The target is the UPF0225 protein BegalDRAFT_1603 from Beggiatoa, or possibly one domain of it.

Target sequence: MPKKPLINPCPCGSERPLQQCCLLYMQGEVFPPTAEALMRSRYTAYVLGNTDYLRATWHPETCPTTLNLTEAHRWTRLQIVKTQAGSATETQGVVHFKAYYKLPTGRGGRLEEISHFVRIGQQWFYVDGQLCE

Starting minibinder: QRPLPDDRRFAYLVPMKGDPDATEVVVRQRGRDPLRVRVRVNGREARFEIDPYGHVLSESANATVTRLHL

Here is the predicted structure of the unmutated complex.
Amino acid sequence: MPKKPLINPCPCGSERPLQQCCLLYMQGEVFPPTAEALMRSRYTAYVLGNTDYLRATWHPETCPTTLNLTEAHRWTRLQIVKTQAGSATETQGVVHFKAYYKLPTGRGGRLEEISHFVRIGQQWFYVDGQLCE
Amino acid sequence: QRPLPDDRRFAYLVPMKGDPDATEVVVRQRGRDPLRVRVRVNGREARFEIDPYGHVLSESANATVTRLHL
């Protein structure tokens, strides 16, 4: 186990430094190898406001024309509940997650979705998601 | 065109100018036509339009509507 405190821990909750986790994907040094890794990297991109990465990893058929990131909320925590498929050797994957946010007054909220991913070549893409209720 | 489930629900934050916090709104959409949504927040009305995939196409000037998704 590492003995040093984490400097700049990855927002995705992997318990790794950002530089050794999602930043590798956002800088293009390596593609996320699984649907889960892509999901975590997209969450981190939302936290950091990296709209170029979000669009680059969005399936072209489902990517919105306009992507607005606002200060109406801030993401505070990501929890991966489970995955179905989405391994490095597969071309489809599903990620069920809970993501927590805070509003400006400090009130909390939660998004729970099941998101779908496809791999084209060596790259995973986000397709869409459904709200859990 | 990708297949769409019959009952699609999307989450949005509707921040009204002057309010300290945005209001979370869940919108239910069916079919493939754009949907126009009207929401009353603290006695004021916000309007926005979404496509069949839940993306915001437009919004009234008094609110910047953001979809909650990752």

All structures and binding effects here are model predictions, and experiments might show something different.

## Variant 1: positions 11, 21 and 70

The binder's Ala11 and Asp21 both changed to Ser, and Leu70 to Arg. Ala11 had rested on target Leu131, Asp21 had hydrogen-bonded to target Thr105, and the C-terminal Leu70 had occupied a target pocket of Met39, Tyr43, Tyr46, Trp75 and Phe97.

Predicted binding was greatly reduced, and the starting design remained the baseline. The variant could not be placed reliably. A charge in that largely aromatic pocket was a likely culprit, though it was not tested alone.

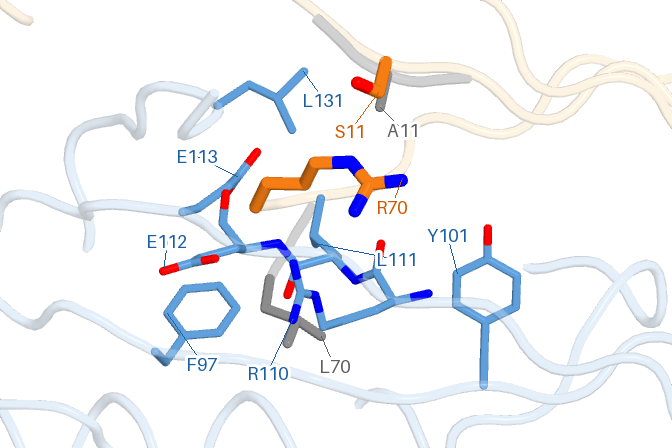
Leu70 to Arg and Ala11 to Ser, overlaid on the baseline pose near target Phe97, Leu111 and Leu131, with old side chains gray, new ones orange and target residues blue. These views use one predicted model apiece and draw its polar contacts as dashes; only those that persist from model to model count as bonds in the text.

## Variant 2: position 68

Binder Leu68, lying against target His73, Trp75, Tyr101 and Leu111, became Arg. The result was a large predicted loss. Arginine kept those neighbors and hydrogen-bonded to His73, but that probably could not repay the cost of partly burying its charge.

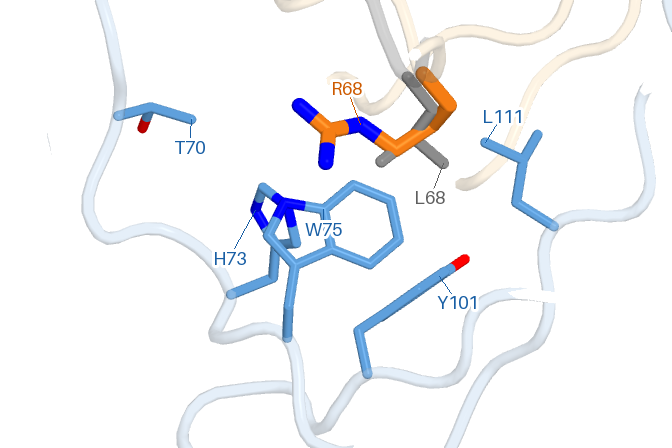
Leu68 to Arg among target His73, Trp75, Tyr101 and Leu111.

## Variant 3: position 13

On the binder's first strand, Leu13, which touched target Ala72 and His73, became Ile. Predicted binding was essentially unchanged, so the baseline stayed. Isoleucine leaned on target Tyr101 and Leu103 instead, apparently an even trade of packing partners.

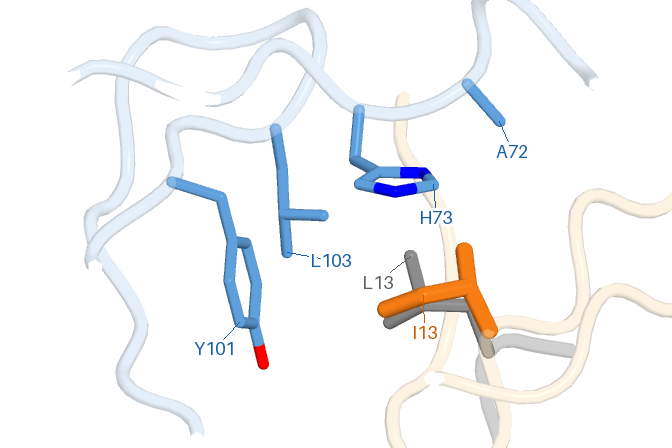
Leu13 to Ile with target Ala72, His73, Tyr101 and Leu103.

## Variant 4: position 69

His69 to Gln altered a residue of the binder's tail that rested on target Trp58. Predicted binding improved, and this became the baseline. Glutamine lay against the same tryptophan, so the contacts did not explain the gain.

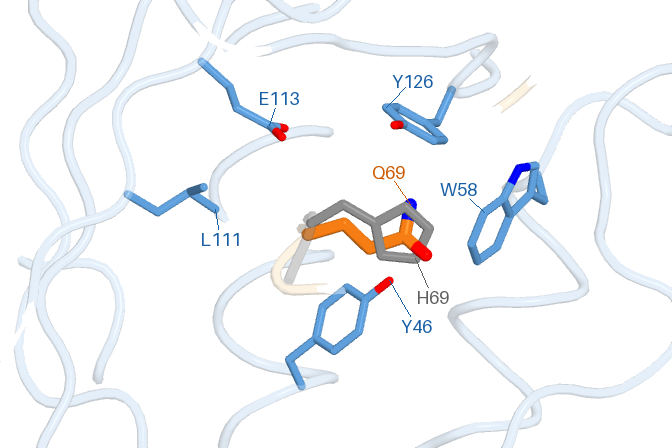
His69 to Gln near target Trp58 and Tyr126.

## Variant 5: position 20

Pro20, in a binder loop against target Thr105, became Arg. This variant was predicted to bind worse and was dropped. Arginine only grazed target Pro104 and Thr105, and binder Asp21 lost touch with target Leu103. The loop may have fitted less snugly, although contacts formed elsewhere.

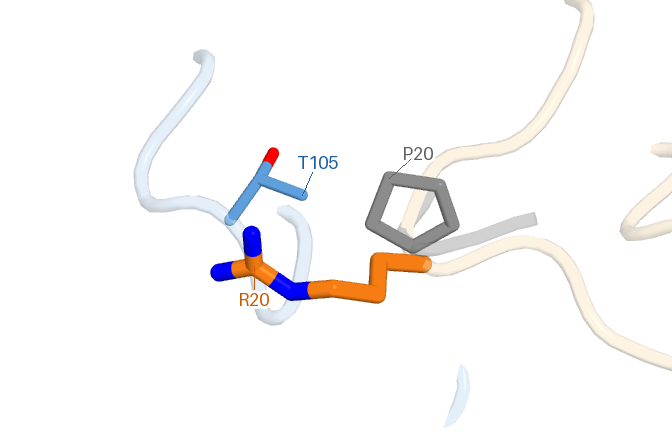
Pro20 to Arg beside target Thr105.

## Variant 6: positions 15, 17 and 20

Pro20 to Arg returned alongside Pro15 to Lys and Lys17 to Pro. Of these binder residues, only Pro20 had a consistent target contact in the baseline, with Thr105.

The combination was superior by the score and became the baseline. Arg20 now settled against Thr105, while Lys15 and Pro17 made no lasting contact, and binder Glu24 lost its hydrogen bond to target Tyr101. Since Arg20 alone had been unfavorable, moving a proline from 15 to 17 may have reshaped the loop to accommodate it.

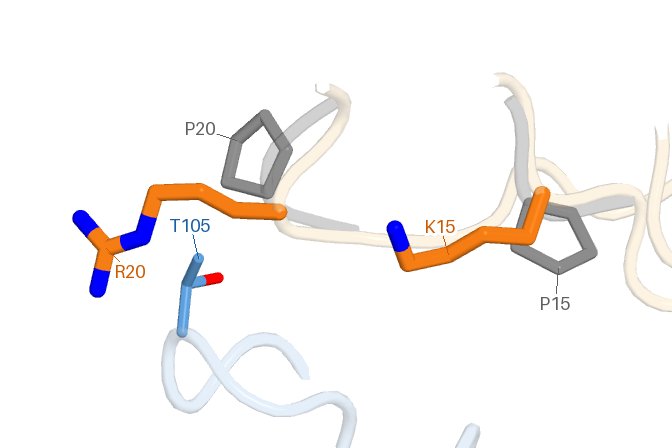
Pro20 to Arg and Pro15 to Lys, with target Thr105.

## Variant 7: positions 1, 24 and 55

The substitutions were Gln1 to Phe, Glu24 to Gln and His55 to Arg. The first two residues had only brushed the target, whereas His55 had hydrogen-bonded to the backbone of target Thr62 and leaned on Pro64.

Predicted binding was sharply reduced, and no dependable binding mode emerged. Losing the histidine's contacts was a plausible cause, but its effect could not be separated from the others.

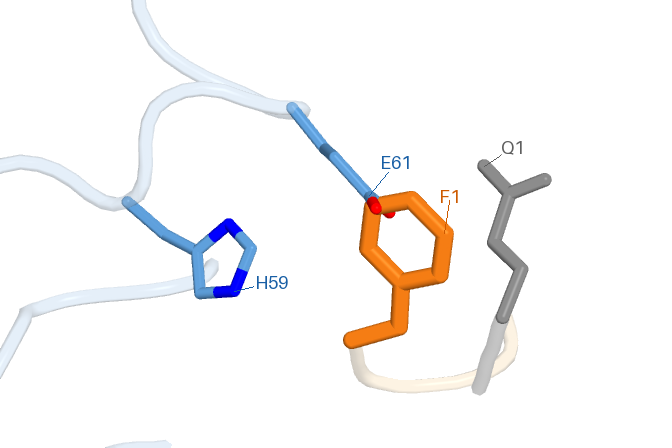
Gln1 to Phe, overlaid on the baseline pose near target His59 and Glu61.

## Variant 8: positions 20, 21 and 68

Arg20 to Leu and Asp21 to Arg changed the binder loop holding target Thr105, while Leu68 to Phe changed the tail beside target Trp75 and Tyr101. The variant was far inferior by the score, and its placement was uncertain. Disturbing the aspartate's hydrogen bonds and the leucine's fit together may have been too much.

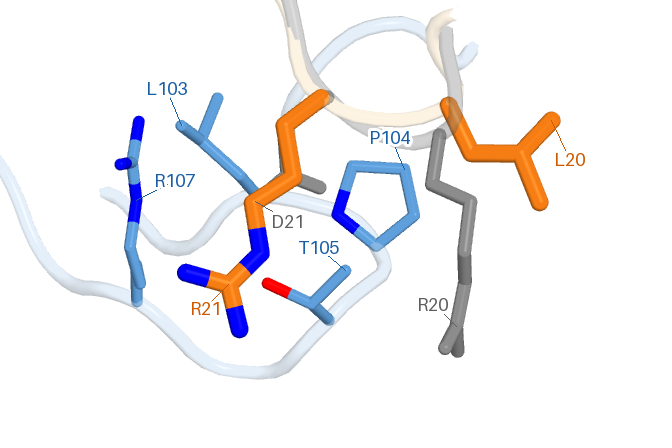
Asp21 to Arg and Arg20 to Leu, overlaid on the baseline pose near target Leu103, Thr105 and Arg107.

## Variant 9: valine at 70

Binder Leu70, in the target's aromatic pocket, was shortened to Val. Predicted binding was about the same, and leucine stayed. Valine no longer reached target Met39 but kept the aromatic contacts, which seemed sufficient.

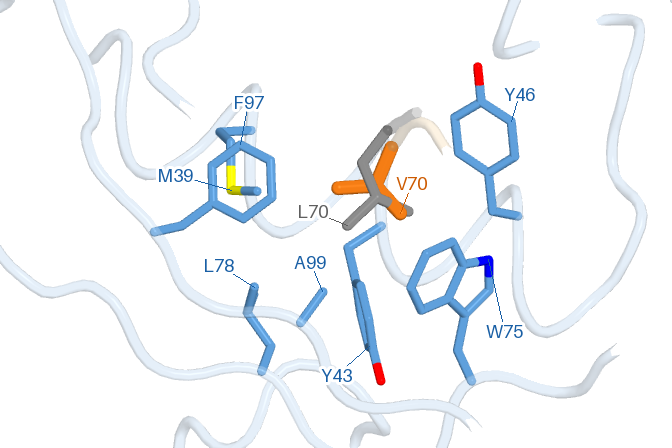
Leu70 to Val with target Met39, Tyr43, Tyr46, Trp75 and Phe97.

## Variant 10: isoleucine at 70

In the same pocket, Leu70 to Ile moved the side chain's branch closer to the binder's backbone. There was no clear predicted gain or loss. Isoleucine retained all of leucine's partners and added target Ala99, suggesting a pocket tolerant of different shapes.

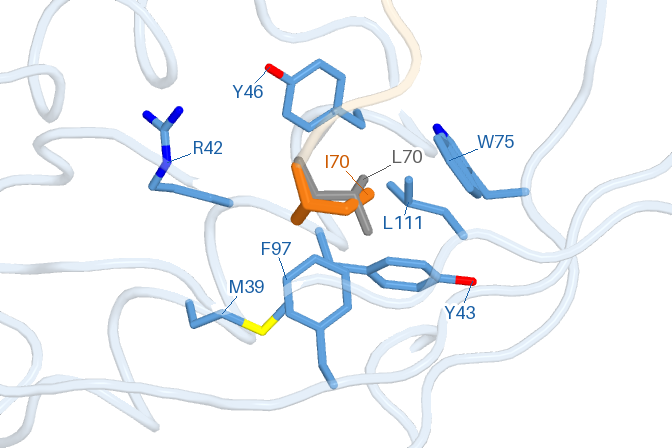
Leu70 to Ile among target Met39, Tyr43, Trp75 and Phe97.

## Variant 11: phenylalanine at 70

Leu70 to Phe replaced the binder's pocket residue with a larger, aromatic one. Predicted binding was effectively unchanged, and the baseline stood. The ring also reached target Ala99 and Leu111, and its backbone hydrogen-bonded to target Arg42. Once the pocket held something nonpolar, extra contacts apparently added little.

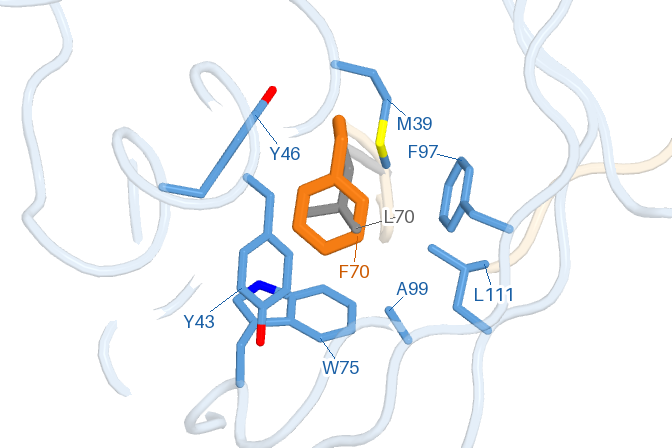
Leu70 to Phe with target Tyr43, Trp75, Phe97, Ala99 and Leu111.

## Variant 12: positions 22, 68 and 69

Ala22 to Glu came with Leu68 to Gln and Gln69 to Trp. On the target, Ala22 had skimmed Leu103 and Arg107, Leu68 had covered the patch around Trp75, and Gln69 had touched Trp58.

The set was expected to reduce affinity greatly. The binder shifted, with Gln68 retaining only target Tyr101, Trp69 meeting Trp58 and Pro64, and Glu22 hydrogen-bonding to target Thr70. A polar residue at 68 may have loosened the tail, though the other substitutions could have contributed.

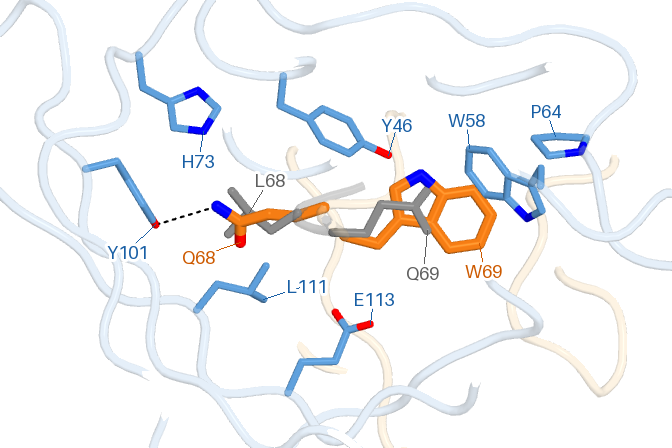
Gln69 to Trp and Leu68 to Gln near target Trp58, Pro64 and Tyr101.

## Variant 13: position 68

Leu68 to Phe was now made alone, at the binder's contact with target His73, Trp75, Tyr101 and Leu111. Predicted binding was reduced. The ring kept those partners and binder Glu24 gained polar contacts, but binder Phe10 and Leu13 parted from target Gln130 and Leu103, respectively. The extra bulk may have unsettled the first strand.

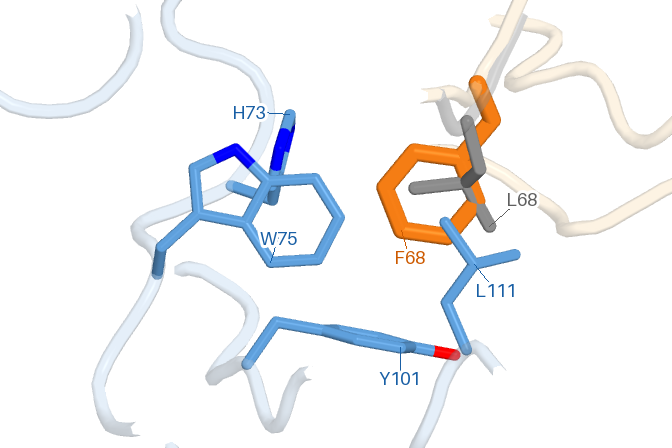
Leu68 to Phe against target His73, Trp75, Tyr101 and Leu111.

## Variant 14: positions 20, 24 and 38

This variant combined Arg20 to Ile, Glu24 to Arg and Arg38 to Ser. Arg20 had rested on target Thr105, Glu24 had grazed target Tyr101 and Arg110, and Arg38 had no regular partner.

It was level with the baseline by the score and was not kept. Ile20 still met Thr105, and Arg24 formed a salt bridge with target Glu133, perhaps too exposed to contribute much.

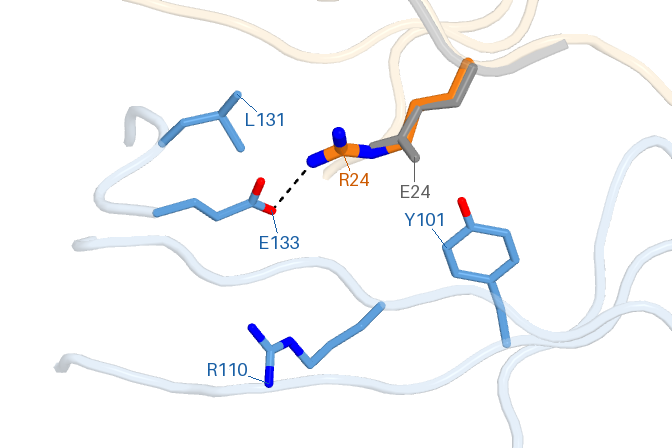
Glu24 to Arg with target Tyr101, Arg110 and Glu133.

## Variant 15: position 66

Thr66, on the binder's last strand against target Thr70, became Asn. Predicted binding was about unchanged, and threonine stayed. Asparagine added a hydrogen bond to Thr70, which may merely have replaced one with water.

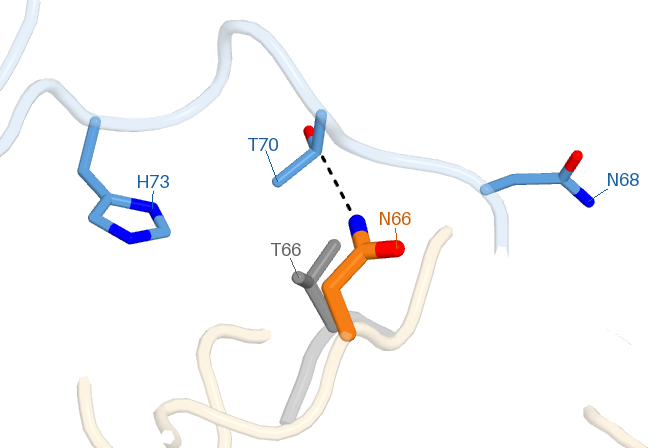
Thr66 to Asn near target Asn68, Thr70 and His73.

## Variant 16: positions 11, 53 and 70

Ala11 to Val, Tyr53 to His and Leu70 to Lys replaced binder residues touching target Leu131, Thr62 and the aromatic pocket, respectively. A large predicted loss followed. Val11 kept its contact, His53 hardly reached Thr62, and Lys70 sat in the pocket. Burying its charge was the likeliest cause, consistent with variant 1, although neither variant isolated that effect.

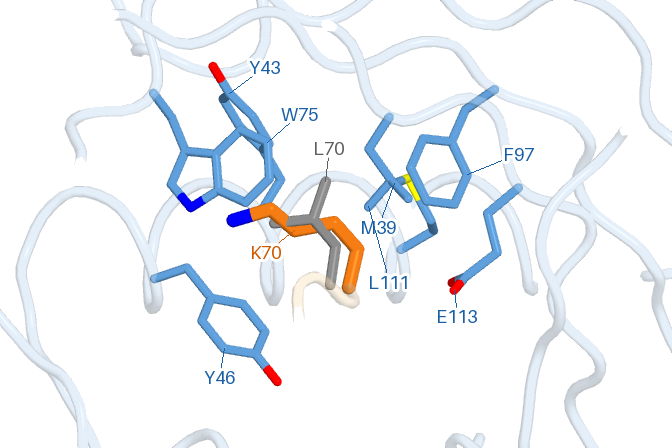
Leu70 to Lys among target Met39, Tyr43, Tyr46, Trp75 and Phe97.

## Variant 17: positions 1, 2 and 21

Binder Gln1 became Lys, Arg2 became Ser and Asp21 became Tyr. Gln1 had brushed target Glu61, Arg2 had formed a salt bridge with target Asp128, and Asp21 had hydrogen-bonded to target Thr105.

The variant was predicted to bind worse. Ser2 made a hydrogen bond in place of the salt bridge, and Tyr21 merely leaned on Thr105. These polar losses probably outweighed new packing by binder residues 3 to 5.

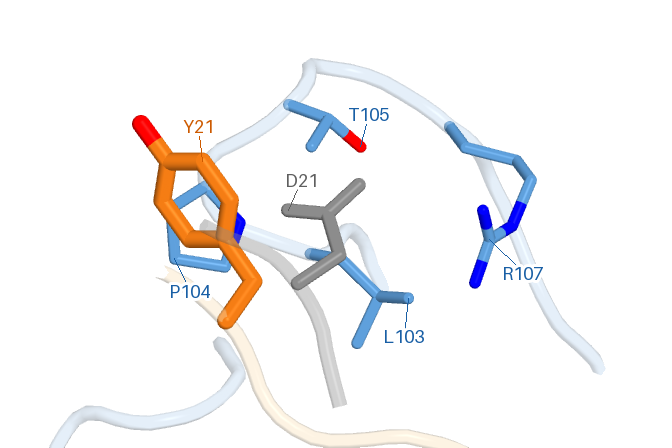
Asp21 to Tyr beside target Leu103, Pro104, Thr105 and Arg107.

## Variant 18: positions 4, 9 and 68

Leu4 to Ile accompanied Arg9 to Glu and Leu68 to Met. Leu4 had lightly touched target Asp128, Arg9 had lain against target Leu131 and Glu133, and Leu68 had covered the target's Trp75 patch.

Predicted binding was reduced. Ile4 had no stable contact, Met68 kept leucine's partners, and Glu9 preserved a backbone hydrogen bond with Leu131 but left Glu133. Repulsion between the glutamates or methionine's flexibility could have been responsible.

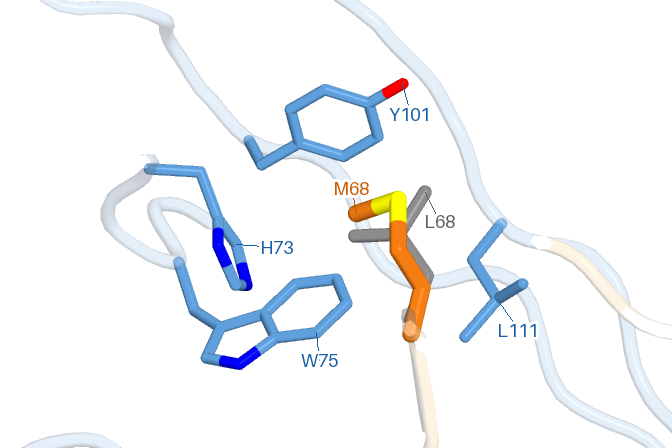
Leu68 to Met with target His73, Trp75, Tyr101 and Leu111.

## The resulting design

The best design was variant 6, carrying Pro15 to Lys, Lys17 to Pro, Pro20 to Arg and His69 to Gln. It was predicted to bind far better than the start, with a confidently modelled interface.

Final sequence: QRPLPDDRRFAYLVKMPGDRDATEVVVRQRGRDPLRVRVRVNGREARFEIDPYGHVLSESANATVTRLQL

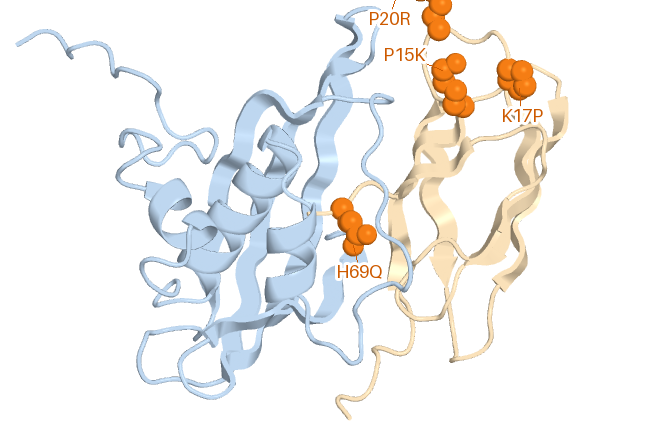
The final complex, with the target pale blue, the binder pale orange and side chains that differ from the start as orange spheres.

The predictions favor a binder tail with two nonpolar anchors. Position 68 prefers leucine against target His73, Trp75, Tyr101 and Leu111, over either arginine or phenylalanine. Position 70 accepts Leu, Val, Ile or Phe in the aromatic pocket. Between them, glutamine is favored over histidine against target Trp58.

Evidence elsewhere comes mostly from combined substitutions and is less certain. It favors keeping the binder's hydrogen-bonding Asp21 at target Thr105 and His55 at target Thr62, with positive Arg2 and Arg9 near target Asp128 and Glu133. The changes to avoid are charge or extra bulk at 68, Arg20 without the accompanying substitutions at 15 and 17, and probably a positive charge at 70.